# A minibinder against Cas2 from Microbulbifer thermotolerans

Target, the CRISPR-associated endoribonuclease Cas2: MRRHHYLICYDIADRKRLARVFRACRAVGTAYQYSVFHLHLSEQDLNTLLSRLEEIIDQGEDDIRVYRLQSPQQIETLGKGPLPEGIFGD

Starting binder, 91 residues: MSEKKPYSEMSEEEKEILFLAASRKATKILAAKAKKGEKLSEEDVEAFEDVIEVSEGYEELKPQYELAVELAKKGYTAKEIREELIKMIRQ

The site combines a target helix carrying Arg15, Phe22, Arg23 and Arg26, the stretch from Ala31 to Tyr34, and a C-terminal region around Phe88. The binder's helix 1 lies against the target helix and Tyr34, helix 3 meets Ala31 to Gln33, and helix 4 reaches the C-terminal region.

All structures and binding outcomes here are computed, not measured. Each trial makes replacements in the reference, the best binder design so far.

## Helix 1 near the target's Arg15 and Tyr34

Trial 1 changes Ala21 to Lys and Lys35 to Val. In helix 1, Ala21 rests against target Arg15, while Lys35 grazes target Asp90. Of the two designs, the reference is by far the better predicted binder. The variant has no reliable placement on the target. A positive charge beside Arg15 may be repelled, though the replacements cannot be separated.

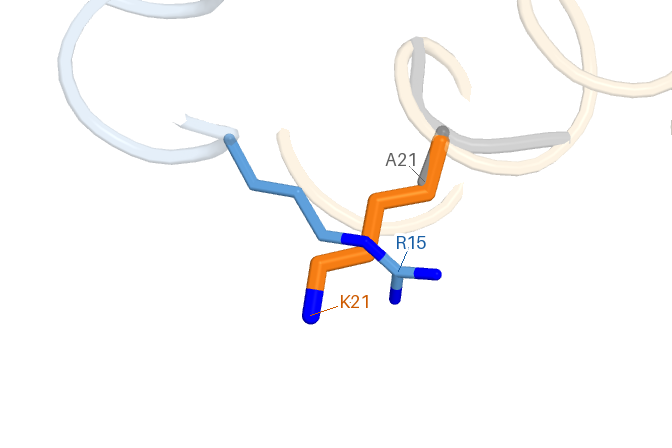
Ala21 to Lys, overlaid on the reference pose near Arg15, with the old side chain gray, the new one orange and target residues blue. Throughout, dashed lines are the polar contacts of just the one model drawn; the text follows the consensus of the predictions, so the two can differ.

Trial 2 changes Ala21 to Met and Arg24 to Lys. Ala21 touches target Arg15; Arg24 hydrogen-bonds to the backbone of target Ile12 and Ala13, leans on Tyr34 and lies close to the like-charged Arg15. The predicted consequence for complex formation is a gain, and this variant becomes the reference. Met21 still contacts Arg15, while Lys24 keeps the Ile12 bond and Tyr34 contact but loses the Ala13 bond and the close approach to Arg15. Reduced repulsion or methionine's larger nonpolar surface could be responsible.

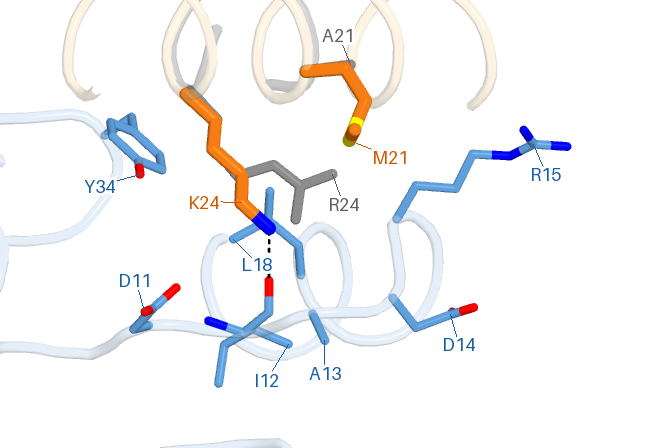
Arg24 to Lys and Ala21 to Met, with target Ile12, Ala13, Arg15 and Tyr34.

Trial 3 changes Leu20 to Tyr and Arg82 to Phe. Leu20 nestles among target Leu18, Ala19, Phe22 and Tyr34; Arg82, in helix 4, only brushes target Leu83. There is reason to expect much weaker binding. No convincing complex emerges. Tyrosine may fit poorly in leucine's space, although Phe82 could also contribute.

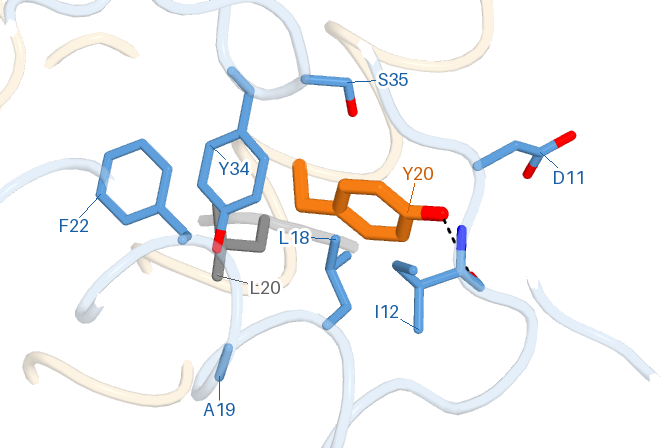
Leu20 to Tyr among target Leu18, Ala19, Phe22 and Tyr34.

Trial 4 changes Ser23 to Val, where helix 1 meets target Tyr34. The prediction strongly favors the reference. The variant finds no dependable pose. Valine is bulkier and branches next to the backbone, so it may crowd the tyrosine ring.

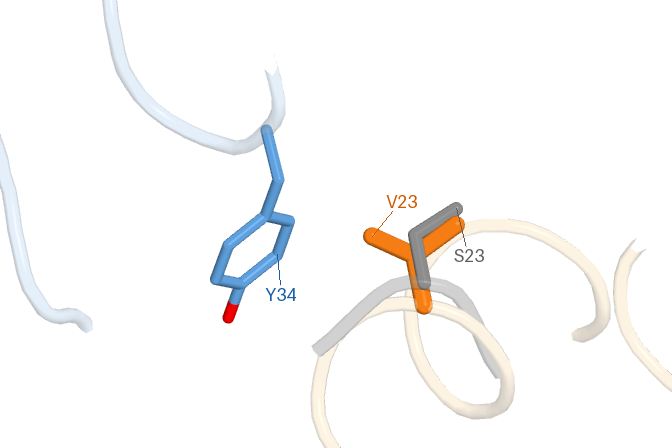
Ser23 to Val beside target Tyr34.

Trial 5 changes Glu3 to Lys and Leu20 to Ile. Glu3 sits in a loop with no lasting target contact, while Leu20 occupies its nonpolar patch. The computed result is a large loss. Lys3 likewise makes no lasting contact, and Ile20 keeps target Leu18, Ala19 and Phe22 but loses Tyr34. Elsewhere, binder Ser23 leaves target Tyr34, binder Leu61 leaves target Gln33, and binder Lys28 loses its salt bridge to target Asp11. Isoleucine's different branching plausibly shifts the interface, though it is not tested alone.

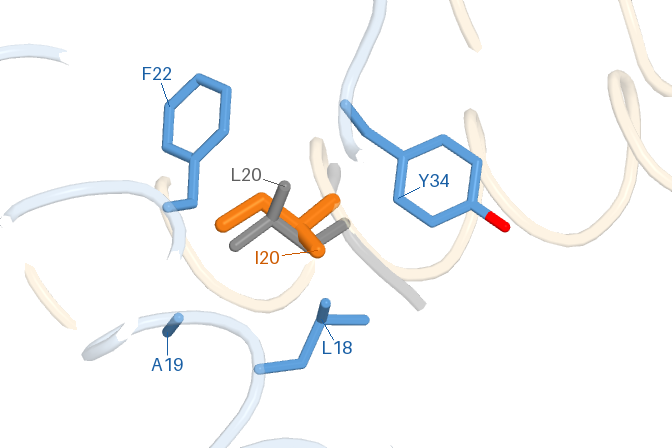
Leu20 to Ile with target Leu18, Ala19, Phe22 and Tyr34.

## Backbone contacts and the target's Arg26

Trial 6 changes Leu61 to Asp and Gln64 to Ser, both in helix 3. Leu61 lies against target Ala31 and Gln33, and Gln64 hydrogen-bonds to the backbone of target Tyr32. Binding is expected to weaken greatly. The complex is no longer placed with confidence. Aspartate may suit leucine's packing role poorly, and serine may be too short to reach the backbone.

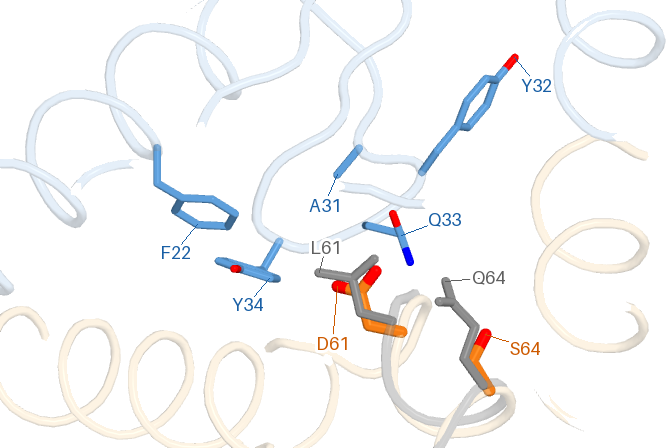
Leu61 to Asp and Gln64 to Ser, overlaid on the reference pose near target Ala31, Tyr32 and Gln33.

Trial 7 changes Lys24 to Trp and Ile86 to Asn. Lys24 bonds to the target's Ile12 backbone and touches Tyr34; Ile86, in helix 4, meets target Gly79. Between variant and reference, the reference is much the better modelled binder. The variant's position is uncertain. Losing lysine's flexible reach or isoleucine's nonpolar surface could each explain this.

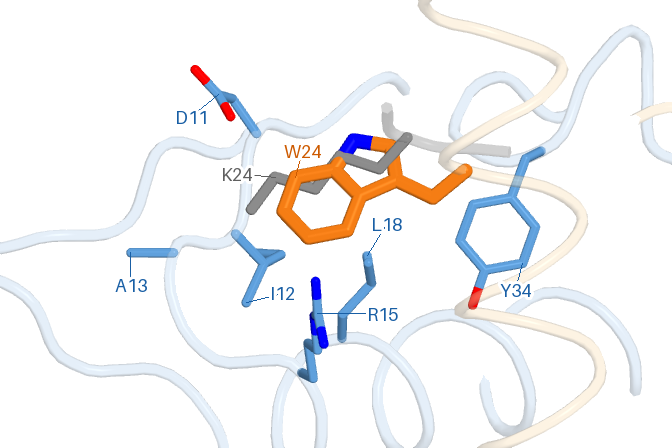
Lys24 to Trp near target Ile12, Ala13 and Tyr34.

Trial 8 changes Glu60 to Leu, at a helix 3 position that forms a salt bridge with target Arg26. The predicted effect on the complex is a steep loss. No trustworthy pose remains, probably because leucine offers the arginine no opposite charge.

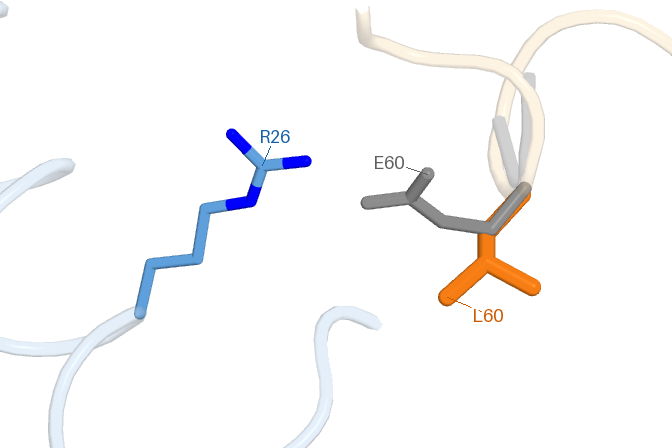
Leu in place of Glu60, overlaid on the reference pose beside target Arg26.

Trial 9 changes Glu60 to Trp and Ile89 to Val. Glu60 pairs with target Arg26, and Ile89, in helix 4, contacts target Tyr32. This pair is expected to make binding far weaker. The variant has no settled placement. Like leucine, tryptophan cannot form the salt bridge, which may be explanation enough; the shorter valine's share is unknown.

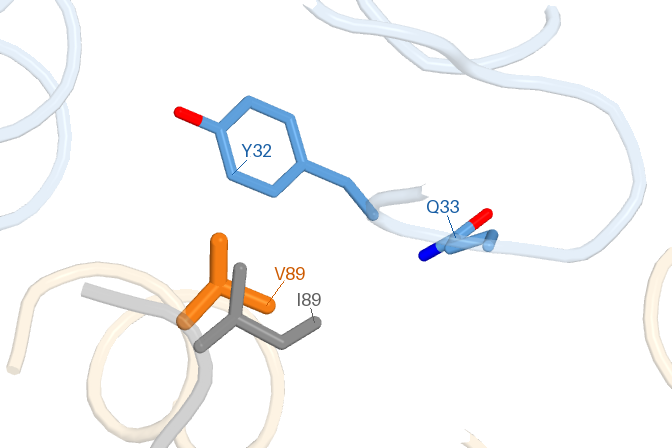
Ile89 to Val near target Tyr32 and Gln33.

## Around the target's Phe22 and Arg23

Trial 10 changes Glu16 to Lys. This helix 1 glutamate touches target Phe22 and forms a salt bridge with Arg23. The reference is the stronger predicted binder by a wide margin. No reliable complex forms in the model, likely because the charge reversal turns attraction to Arg23 into repulsion.

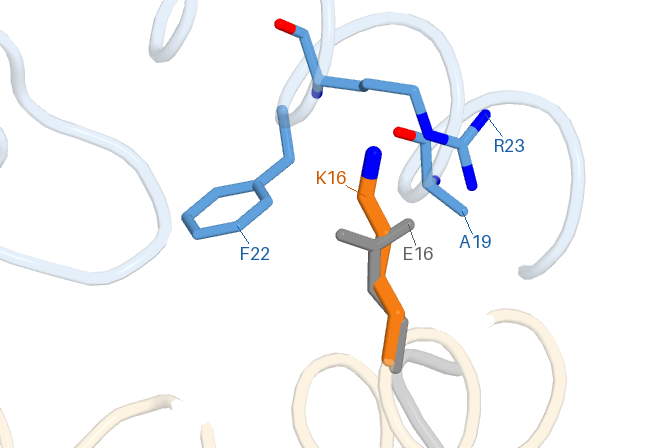
Glu16 to Lys, overlaid on the reference pose near target Ala19, Phe22 and Arg23.

Trial 11 changes Leu61 to Ala and Ile89 to Ser. Leu61 contacts target Ala31 and Gln33, and Ile89 contacts target Tyr32. The computed consequence is a large loss, with no well-defined pose. Both replacements remove nonpolar bulk along the same target segment, and either may leave a gap.

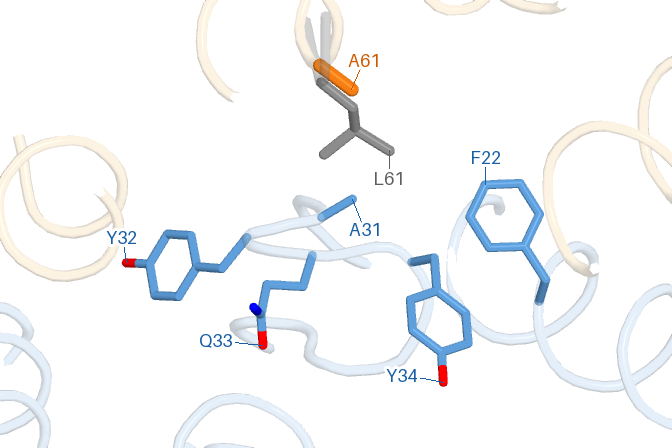
Leu61 to Ala, overlaid on the reference pose near target Phe22, Ala31 and Gln33.

Trial 12 changes Leu20 to Glu, amid target Leu18, Ala19, Phe22 and Tyr34. Much weaker binding is expected. The model cannot place the variant confidently. Burying a carboxylate among these largely nonpolar side chains is probably costly, despite the arginines on the same target helix.

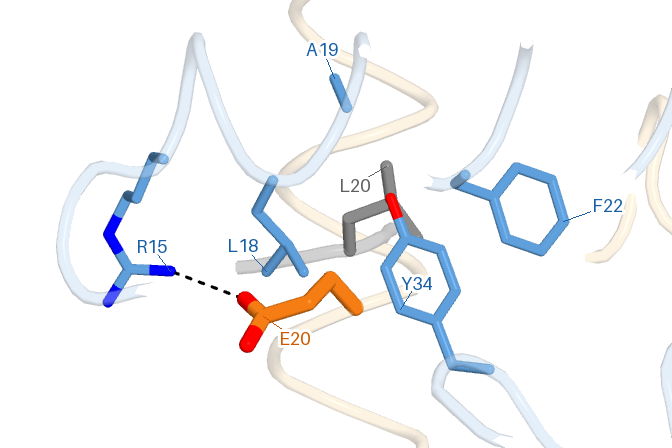
Leu20 to Glu with target Arg15, Leu18, Ala19, Phe22 and Tyr34.

Trial 13 changes Glu13 to His, at a helix 1 position that only skims target Arg23. Of the two, the reference is predicted to bind far better. The variant lacks a credible pose. So light a contact does not explain this, though longer-range attraction to the basic target helix may matter.

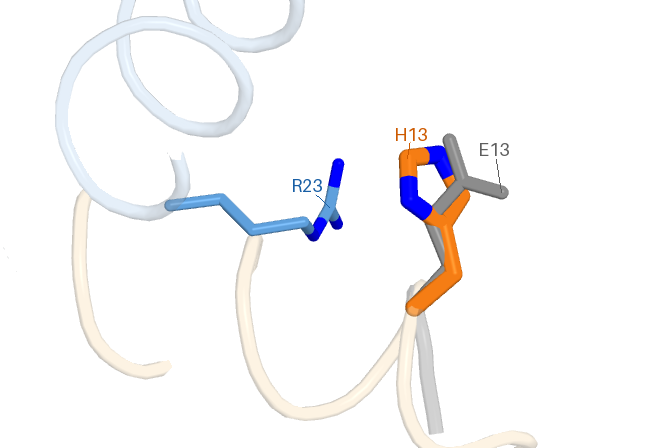
Glu13 to His, overlaid on the reference pose beside target Arg23.

Trial 14 changes Ile17 to Phe, where helix 1 rests on target Arg15. Predicted complex formation suffers heavily. The binding arrangement becomes uncertain, perhaps because a rigid ring needs more room than the target helix leaves.

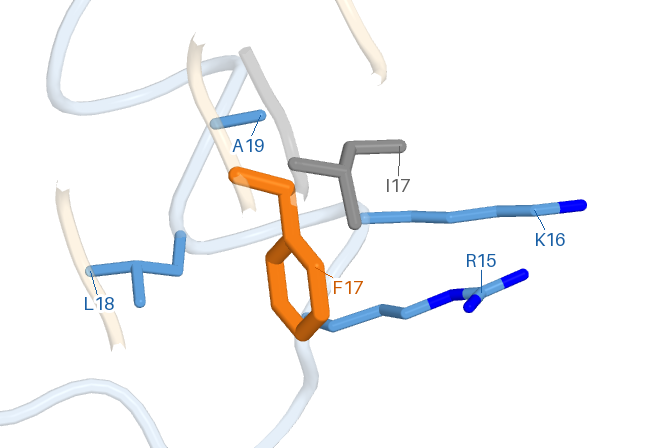
Ile17 to Phe near target Arg15, Lys16, Leu18 and Ala19.

Trial 15 changes Leu61 to Ile, against target Ala31 and Gln33. There is reason to expect far weaker binding. Yet Ile61 keeps these contacts and also touches target Phe22, so the contacts do not account for the outcome. Leucine's exact shape, or its greater ease in a helix, may matter.

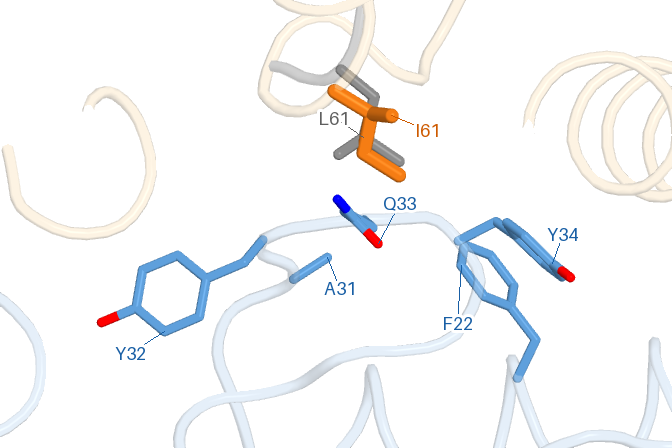
Leu61 to Ile with target Phe22, Ala31 and Gln33.

Trial 16 changes Leu20 to Gln, in the patch formed by target Leu18, Ala19, Phe22 and Tyr34. The prediction favors the reference by far. The variant has no dependable pose even though glutamine is uncharged. Together with the tyrosine, isoleucine and glutamate variants, this suggests that the patch needs both leucine's nonpolar character and its shape.

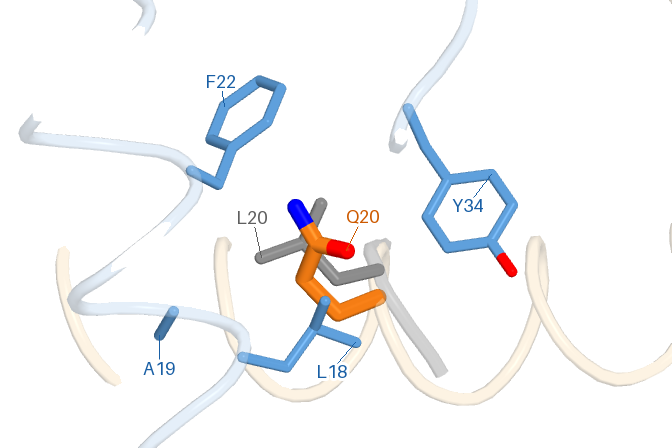
Leu20 to Gln, overlaid on the reference pose among target Leu18, Ala19, Phe22 and Tyr34.

## Around the target's Tyr32 and Tyr34

Trial 17 changes Lys24 to Trp alone, where lysine reaches the target's Ile12 backbone and lies along Tyr34. The modelled consequence is a large loss. Again no secure pose appears, so Trp24 is sufficient without the Asn86 of trial 7. The site seems to need a slender, flexible hydrogen-bond donor.

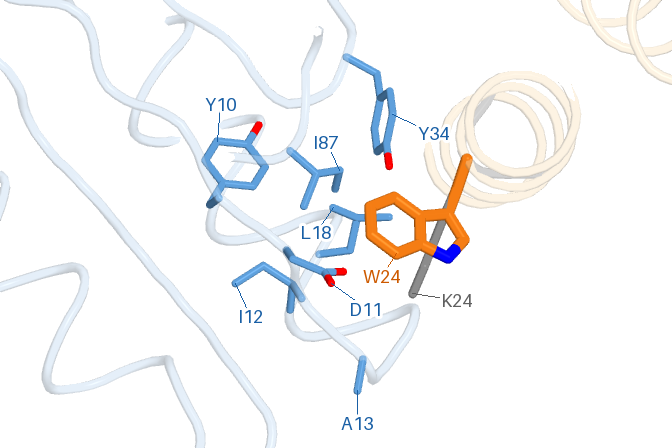
Lys24 to Trp, overlaid on the reference pose near target Asp11, Ile12 and Tyr34.

Trial 18 changes Arg90 to Leu, at the end of helix 4, where the arginine touches target Glu76. Binding is expected to be stronger, and this variant becomes the reference. Leu90 leaves Glu76 and settles against target Tyr32, Ile75 and Phe88. A nonpolar side chain probably suits this cluster better than arginine, which makes no salt bridge with Glu76 in the preceding reference.

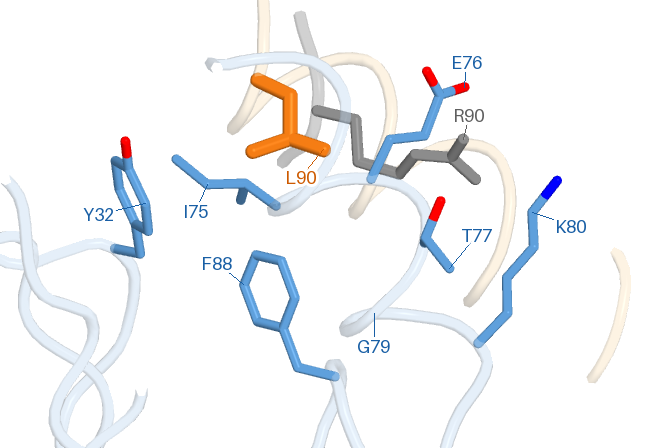
Arg90 to Leu with target Tyr32, Ile75, Glu76 and Phe88.

Trial 19 changes Lys4 to Glu and Thr27 to Met. Lys4 is in a loop without persistent target contact; Thr27, in helix 1, touches target Tyr34 and Ile87. Neither design is clearly the better predicted binder, so the reference stays. Glu4 also makes no persistent contact, while Met27 keeps Tyr34 and trades Ile87 for Gln33, possibly an even exchange.

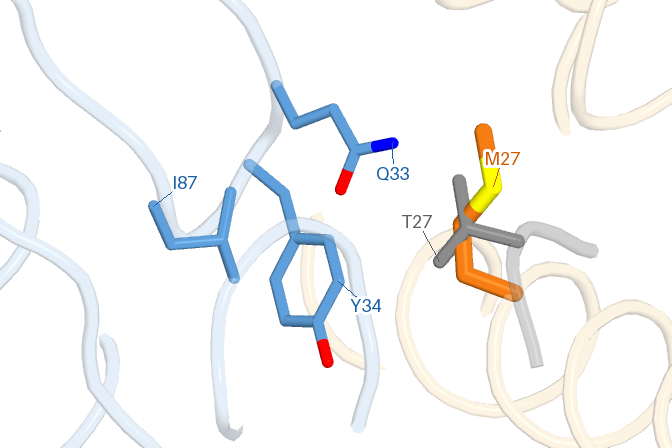
Thr27 to Met with target Gln33, Tyr34 and Ile87.

## The interface as a whole

The best design carries Ala21 to Met, Arg24 to Lys and Arg90 to Leu. It is predicted to bind far better than the starting design, with a confidently modelled interface.

Final binder: MSEKKPYSEMSEEEKEILFLMASKKATKILAAKAKKGEKLSEEDVEAFEDVIEVSEGYEELKPQYELAVELAKKGYTAKEIREELIKMILQ

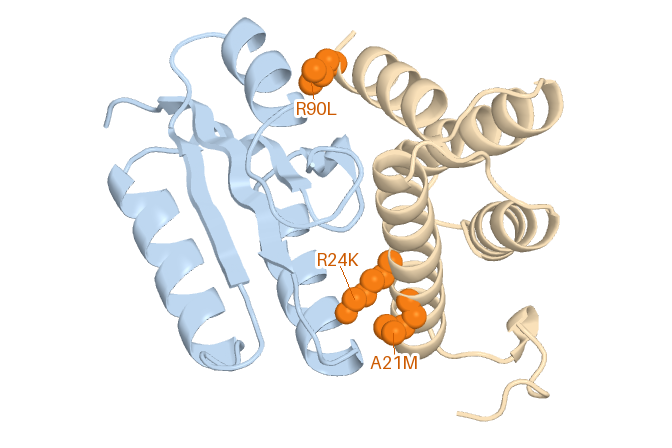
The final complex, with the target pale blue, the binder pale orange and side chains that differ from the start as orange spheres.

The predictions favor closely fitted nonpolar side chains: binder Leu20 among target Leu18, Ala19, Phe22 and Tyr34, binder Leu61 against target Phe22, Ala31 and Gln33, and binder Ile17 on target Arg15. In helix 4, they favor Leu90 against target Tyr32, Ile75 and Phe88, where binder Ile89 also contacts both rings.

They also favor acidic binder residues facing the target's arginines, with Glu16 and Glu13 toward Arg23 and Glu60 toward Arg26. Binder Met21 and Lys24 are favored as a pair, with the lysine bonding to the target's Ile12 backbone. Binder position 23 appears to need a small side chain beside target Tyr34, while position 27 seems more tolerant.

The replacements to avoid, by these predictions, are those that remove the acidic charges, put polar groups at binder position 20 or place bulky rings at 17 or 24. Even conservative swaps such as Ser23 to Val and Leu61 to Ile are strongly disfavored.